# Editing a minibinder against a KTSC domain-containing protein

Target, a KTSC domain-containing protein from Flavobacteriaceae: MTRFFKVSILISILTITISCGGKDCNSIDGSFDNYKNAMQVIKSSDFKFSDNCNTGKSSWIYDAEYYSCDGNIGYLIIETKSKNYIHSGVPIEMWNEFKNADSFGKYYNRNLKGRFRLTL

Starting binder, 93 residues: SLSEKEKKEIMKELKKKFAKVIKELLKKNPKKLKKIKDAEIEDMLYKVINDYEEELEENGIFVEEEEWQKLAEEAAKDGVKLFRKMIKKFLKQ

Co-folded model of the target and the binder:
Amino acid sequence: MTRFFKVSILISILTITISCGGKDCNSIDGSFDNYKNAMQVIKSSDFKFSDNCNTGKSSWIYDAEYYSCDGNIGYLIIETKSKNYIHSGVPIEMWNEFKNADSFGKYYNRNLKGRFRLTL
Amino acid sequence: SLSEKEKKEIMKELKKKFAKVIKELLKKNPKKLKKIKDAEIEDMLYKVINDYEEELEENGIFVEEEEWQKLAEEAAKDGVKLFRKMIKKFLKQ
Repeated sequence: MTRFFKVSILISILTITISCGGKDCNSIDGSFDNYKNAMQVIKSSDFKFSDNCNTGKSSWIYDAEYYSCDGNIGYLIIETKSKNYIHSGVPIEMWNEFKNADSFGKYYNRNLKGRFRLTL
Repeated sequence: SLSEKEKKEIMKELKKKFAKVIKELLKKNPKKLKKIKDAEIEDMLYKVINDYEEELEENGIFVEEEEWQKLAEEAAKDGVKLFRKMIKKFLKQ
């Protein structure tokens, strides 16, 4: 069953101040206190392009996400049981290659690990 | 940089860790492993490799990134061959 985005004709004016996490991604200065802070800032910001991929073929990667302010480069996040891997300045072409890789672990280690480092 | 002795010890330890993981998987679900793709094996082996790198770093051993990537690729290739050999041996028994 297709779910439609529900649009209420009757809009409550009193609810217009609920956007506390929708910061413009252009306000991100690219320096973070730690990885937890980076995760929170990135996930609470509005991006021009955001995406994730099916990680069902991986035994250890639970989610992989991409957030780009300009649609050309962005943050790549890999979530695992033990820790999260966050990379900055990743070209969208590499995100697309990652999504379509036969082995996420192999692609990560060859192309992302030790590169596109987050600034702390 | 790593000495040749240190490289040999790293590769030996990775092979031991691969064998342990493979043995546990064969005990739990050998039917699933009959149809496992090499890419799925590589994905799993890179988790083991990454965990070992973290263990080394916790013990004060830091390997230059490019040097580690070369060792990791060699280990993963050997690990796939080991995985296939162990599955074949298990299914014959």

The site combined a target loop bearing Ser58, Ser59 and Trp60, a stretch from Asp102 to Lys113 with a helix at its centre, and a patch around Lys81, Lys83 and Tyr85. The binder met it mainly with helix 3, while helix 4 supplied a salt bridge. All structures and binding changes here were computed, and none was measured in the lab.

## The charged face of the binder

Trial 1 changed aspartate 43 to histidine and glutamate 53 to serine. Binder Asp43 had hydrogen-bonded to target Ser58, Trp60 and nearby backbone, while Glu53 paired with target Lys113. Against the starting design, predicted binding was far weaker. No reliable complex emerged. A bulky ring probably could not replace the aspartate's network, though the lost salt bridge may have contributed.

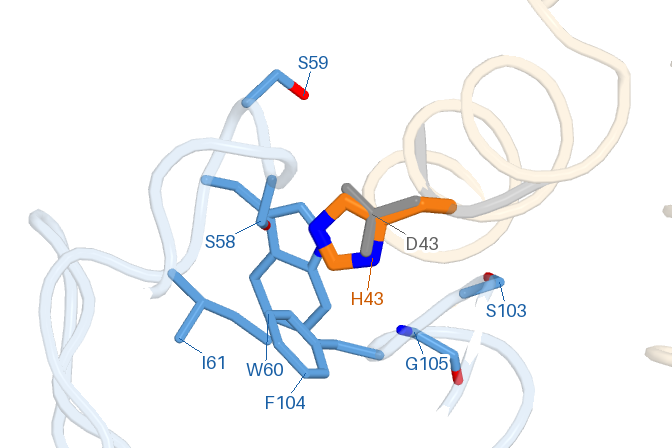
Aspartate 43 to histidine, overlaid on the earlier pose near Ser58, Trp60 and Ser103, with the old side chain gray, the new one orange and target residues blue. Each close-up shows one of several predicted models, with close polar atoms joined by dashes; the description keeps to bonds found in a majority of the models.

Trial 2 changed glutamate 42 to threonine and glutamate 73 to threonine, at positions that had formed salt bridges with target Lys106 and Arg110, respectively. The edited binder was expected to bind much less readily. Its placement became uncertain, plausibly because short, neutral threonines could sustain neither charge pair.

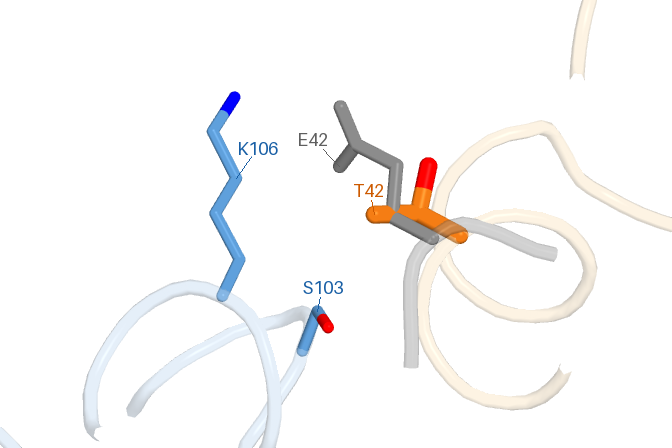
Glutamate 42 to threonine, beside target Ser103 and Lys106.

Trial 3 changed glutamate 54 to aspartate and glutamate 73 to tryptophan. The old side chains had paired with target Lys83 and Arg110. Compared with the starting design, these edits were predicted to roughly preserve affinity. Binder Asp54 reached both target Lys83 and Lys113, and Trp73 lay against the arginine. Aromatic rings can stack with arginine, which may have compensated for the missing bridge. Neither edit was kept.

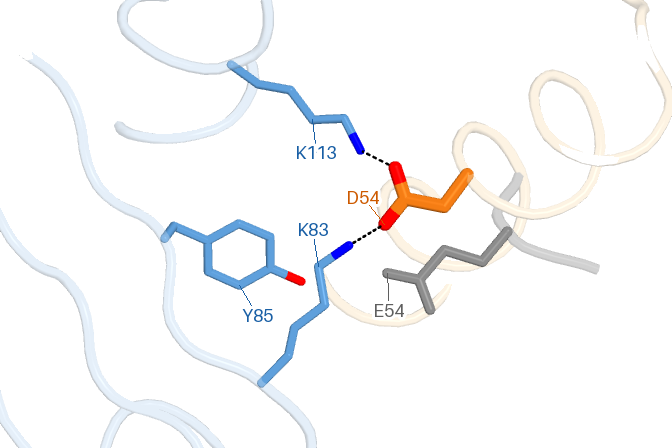
Glutamate 54 to aspartate, with target Lys83, Tyr85 and Lys113.

## The two ends of the site

Trial 4 changed glutamate 65 to leucine, where helix 4 had only grazed target Lys113 and Gly114. With this edit introduced, computed affinity rose sharply. The leucine rested on target Gly114 and Arg115, while binder Met44 gained contact with target Ser59 and binder Glu54 bonded to target Tyr85. A nonpolar side chain probably covered this edge better than a poorly paired charge. This design became the current lead.

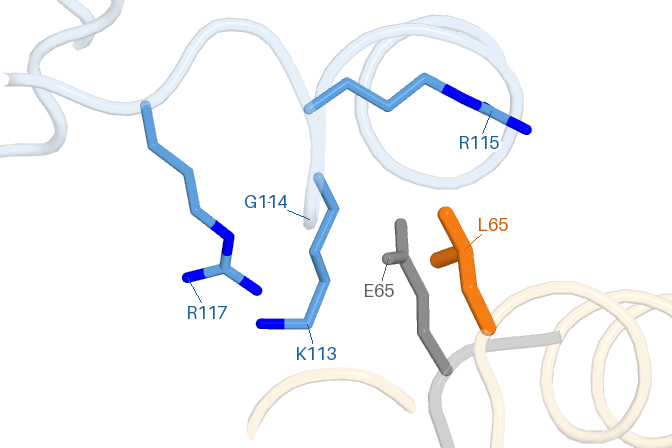
Glutamate 65 to leucine, near target Lys113, Gly114, Arg115 and Arg117.

Trial 5 changed alanine 39 to asparagine. The alanine had sat against target Asp102. The modelling suggested that the edit likely diminished binding, and it was dropped. Asparagine added a hydrogen bond to that residue's backbone, but binder Asp43 rearranged its bonds and Glu53 lost its bridge to target Lys113. The larger side chain may have nudged the helix out of position.

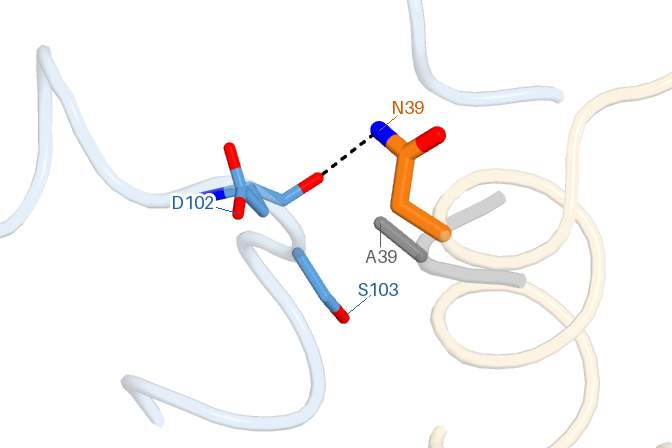
Alanine 39 to asparagine, beside target Asp102 and Ser103.

## The middle of helix 3 and its surroundings

Trial 6 changed asparagine 50 to lysine. The asparagine had hydrogen-bonded to target Tyr85 and Lys113. Relative to the current lead, modelled binding was much weaker. The lysine touched Tyr85 but made neither bond, and it brought positive charge into an already basic neighbourhood, a likely further cost.

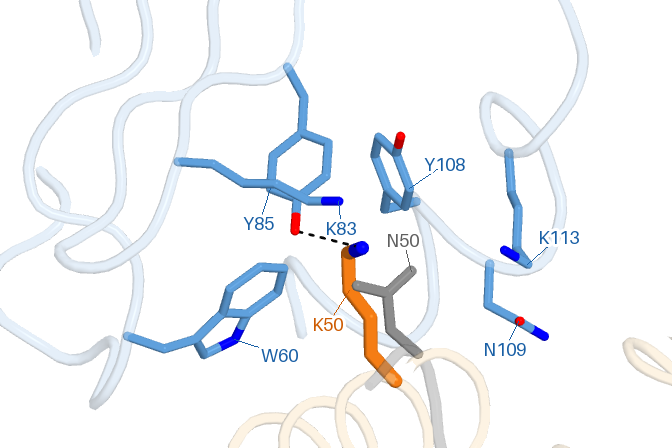
Asparagine 50 to lysine, among target Trp60, Lys83, Tyr85 and Lys113.

Trial 7 changed aspartate 51 to glutamate and leucine 65 to glutamate. Binder Asp51 had no lasting contact, whereas Leu65 lay on target Gly114 and Arg115. The binder was now predicted to bind less readily. Glu51 also found no partner. Glu65 paired with target Lys113 but left Arg115, and binder Asn50 lost both hydrogen bonds. This fitted a preference for leucine at 65, which was retained.

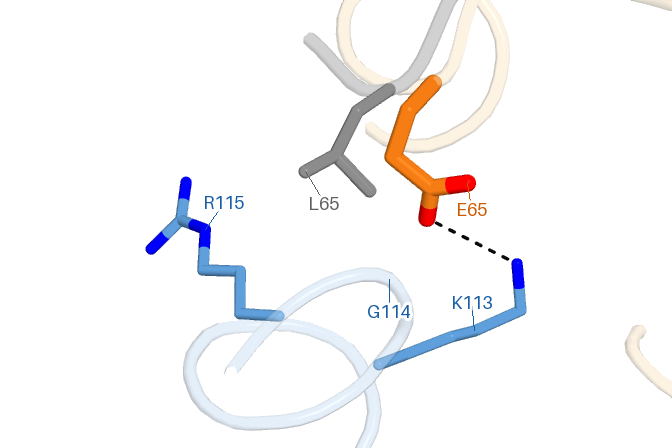
Leucine 65 to glutamate, with target Lys113, Gly114 and Arg115.

Trial 8 changed asparagine 50 to tryptophan, again replacing the link to target Tyr85 and Lys113. Compared with the current lead, the edit was predicted to reduce affinity greatly. The ring nestled against target Trp60, Tyr85 and Tyr108 and still bonded to Tyr85. However, binder Asp43 lost contacts with the target's serine loop, and Glu54 lost its bridge to target Lys113. The extra bulk probably disturbed more than its packing repaid.

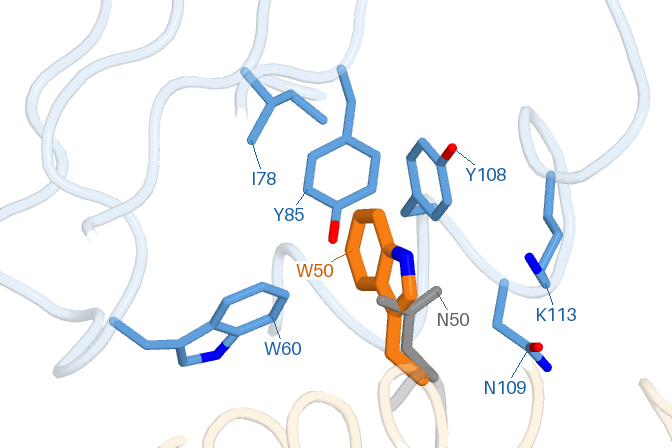
Asparagine 50 to tryptophan, among target Trp60, Tyr85, Tyr108 and Lys113.

Trial 9 changed lysine 47 to methionine and glutamate 54 to aspartate. Binder Lys47 had leaned on target Trp60, while Glu54 engaged target Lys83, Lys113 and Tyr85. With both edits in place, computed affinity fell. Methionine spread across target Trp60, Tyr85 and Gly105, and aspartate kept the salt bridges but lost the tyrosine bond. Binder Asp43 also shed loop contacts, so the cost could not be assigned to one edit.

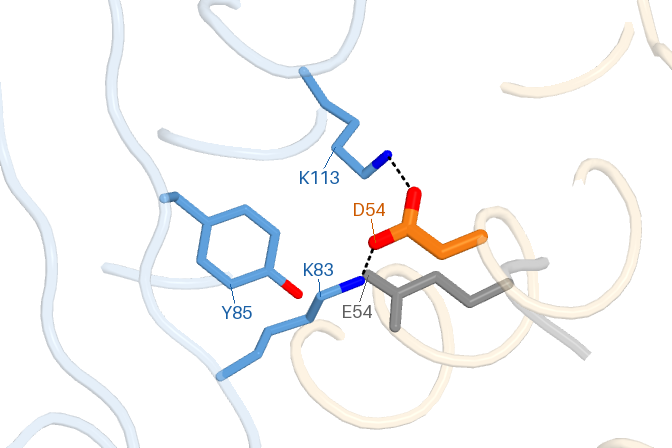
Glutamate 54 to aspartate, near target Lys83, Tyr85 and Lys113.

## The acidic residues and their neighbours

Trial 10 changed glutamate 42 to methionine and glutamate 53 to valine. These residues had paired with target Lys106 and Lys113, respectively. The prediction was that binding likely suffered severely. No dependable arrangement of the two chains was found. Removing two counter-charges from this lysine-rich surface was the probable cause, although their separate shares were unknown.

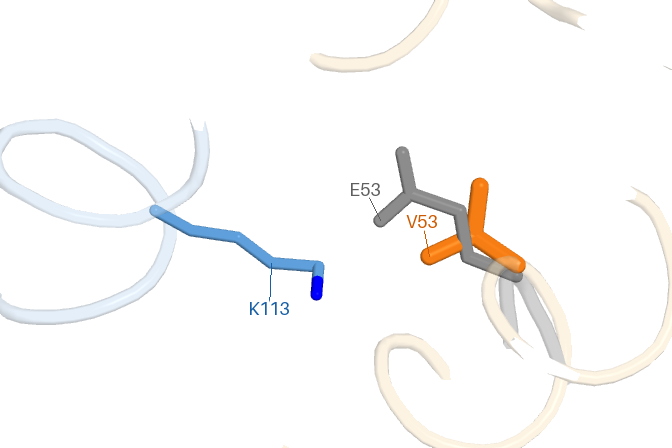
Glutamate 53 to valine, overlaid on the earlier pose beside target Lys113.

Trial 11 changed glutamate 40 to aspartate and aspartate 43 to asparagine. Binder Glu40 had only brushed target Lys57, while Asp43 bonded to the serine loop and target Gly105. Against the current lead, predicted binding was far weaker. The binder again had no well-defined placement. Asparagine resembles aspartate in shape but swaps an acceptor oxygen for a donor group, suggesting that the site needed the full carboxylate. The edit at 40 left that inference open.

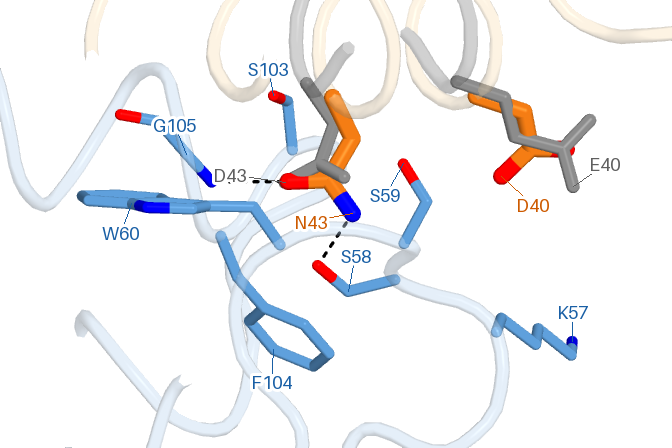
Aspartate 43 to asparagine and glutamate 40 to aspartate, near target Lys57, Ser58, Trp60 and Gly105.

Trial 12 changed glutamate 42 to tyrosine and leucine 65 to histidine. The glutamate had bridged to target Lys106, and the leucine had covered target Gly114 and Arg115. This binder was expected to bind less readily than the current lead. Both rings made only glancing contacts, so two seemingly useful interactions had gone without replacement.

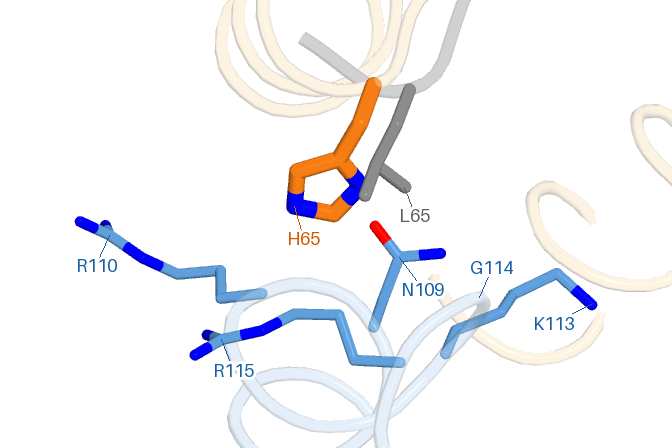
Leucine 65 to histidine, near target Asn109, Arg110, Lys113 and Arg115.

## Around target Asn109 and Trp60

Trial 13 changed tryptophan 68 to arginine and glutamine 69 to leucine. Binder Trp68 had no persistent contact, and Gln69 bonded to target Arg115 and the backbone of Arg110. Together, the edits were predicted to enhance affinity, and both entered the current lead. Arg68 hydrogen-bonded to the side chain and backbone of target Asn109, despite the like charge of Lys113 nearby, while Leu69 lay against target Arg110. Binder Asn50 and Glu53 also bonded to Asn109, so this new network may have driven the gain.

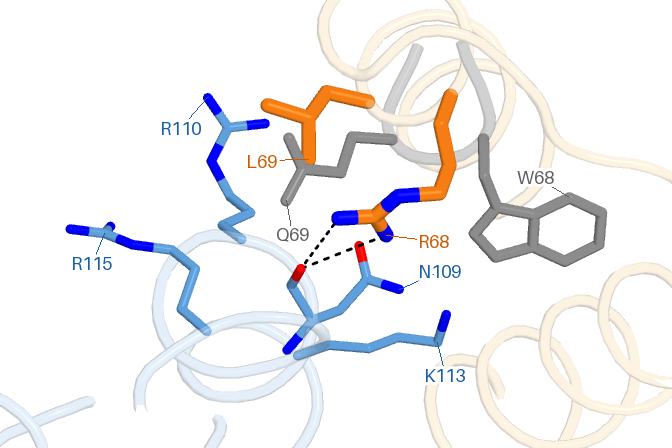
Tryptophan 68 to arginine and glutamine 69 to leucine, with target Asn109, Arg110, Lys113 and Arg115.

Trial 14 changed lysine 47 to glutamate and isoleucine 87 to leucine. The lysine had rested on target Trp60, and the isoleucine had no regular target contact. With these edits, modelled affinity fell, and neither was kept. Binder Glu47 bonded to target Ser59 and the Trp60 backbone, while Leu87 remained unengaged. Binder Ala39 and Asp43 lost contacts, perhaps because the glutamate's approach shifted the helix against the loop.

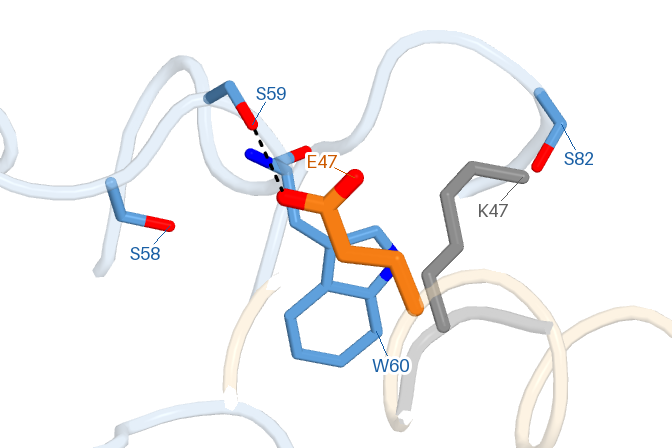
Lysine 47 to glutamate, beside target Ser58, Ser59, Trp60 and Ser82.

Trial 15 changed asparagine 50 to histidine and glutamate 53 to leucine. Both old residues had bonded to target Asn109, with Asn50 also touching target Tyr108 and Glu53 pairing with target Lys113. By the prediction, the edits likely had little effect on binding, and the current lead stood. Histidine bonded to Tyr85 and Lys113, and leucine lay along that lysine. Binder Glu54 gained a bridge to Lys113, possibly standing in for Glu53.

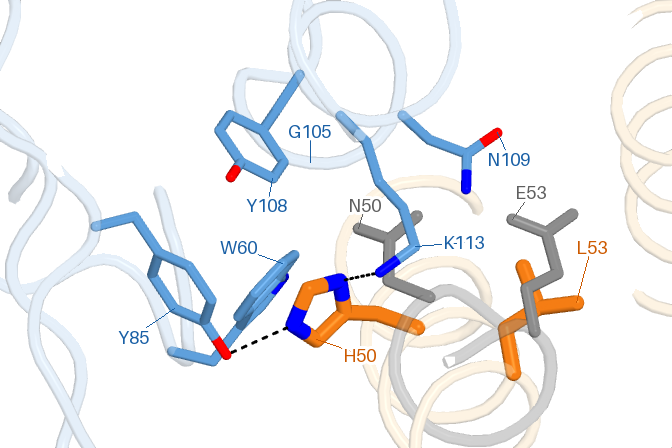
Asparagine 50 to histidine and glutamate 53 to leucine, among target Trp60, Tyr85, Asn109 and Lys113.

Trial 16 changed leucine 25 to lysine and lysine 47 to glutamate. Binder Leu25, in helix 1, had no stable target contact, while Lys47 lay on target Trp60. Against the current lead, predicted binding was stronger, and both edits were carried forward. Lys25 merely skimmed target Ser59. Glu47 stayed on Trp60 and formed a salt bridge with target Lys81, absent in trial 14. That bridge plausibly helped, but the opposite outcomes showed that the glutamate's value depended on its accompanying edit.

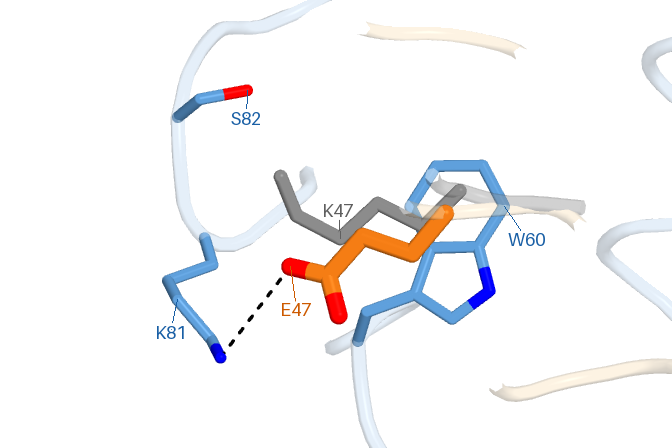
Lysine 47 to glutamate, with target Trp60, Lys81 and Ser82.

Trial 17 changed glutamate 57 to leucine and arginine 68 to glutamine. Binder Glu57 had lightly touched target Lys113, and Arg68 had bonded to target Asn109. The binder was now predicted to bind far less readily. Leucine found no steady partner, and glutamine only grazed Lys113. Losing the arginine's long reach to Asn109 seemed the likelier cause, though it was not tested alone.

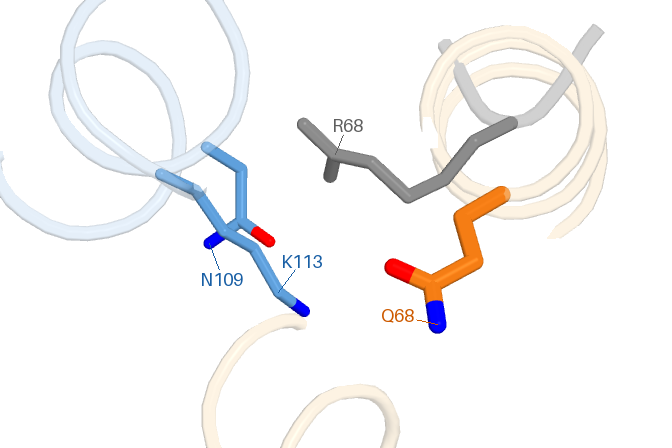
Arginine 68 to glutamine, near target Asn109 and Lys113.

## The assembled interface

The best design came from trial 16. It carried lysine 25, glutamate 47, leucine 65, arginine 68 and leucine 69, and had a confidently modelled interface and far stronger predicted binding than the start.

Final binder: SLSEKEKKEIMKELKKKFAKVIKEKLKKNPKKLKKIKDAEIEDMLYEVINDYEEELEENGIFVELEERLKLAEEAAKDGVKLFRKMIKKFLKQ

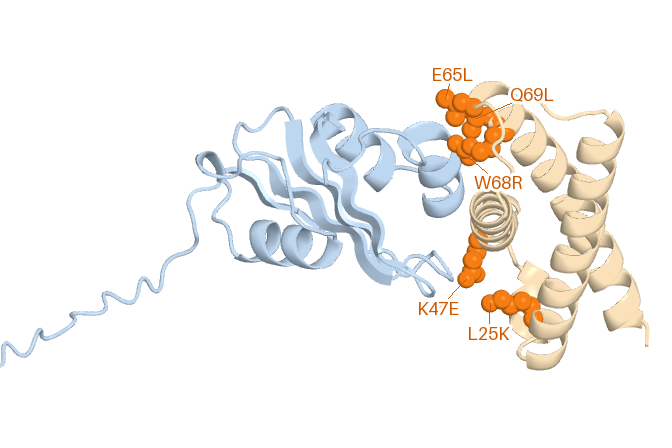
The whole final complex, with the target pale blue, the binder pale orange and side chains differing from the start as orange spheres.

The predictions favored an acidic helix 3 facing this basic target. Binder Asp43 sat at the centre, accepting hydrogen bonds from target Ser58, Ser103 and the start of the target helix. Binder Glu42, Glu47 and Glu54 paired with target Lys106, Lys81 and Lys83, although the benefit at 47 depended on context. Binder Tyr46, never edited, covered target Gly105, Lys106 and Asn109. Position 39 suited a small residue, and position 50 a moderately sized hydrogen-bonding one, with histidine tolerated alongside leucine at 53.

On helix 4, the predictions favored arginine at 68 to reach target Asn109, together with leucine at 69 and glutamate at 73 against target Arg110. Leucine at 65 gave the clearest single gain, although it was not among the final design's main contacts. The edits to avoid were replacing Asp43 or Glu42, each tested only in pairs, putting lysine or tryptophan at 50, and adding local contacts at the expense of the network around Asp43.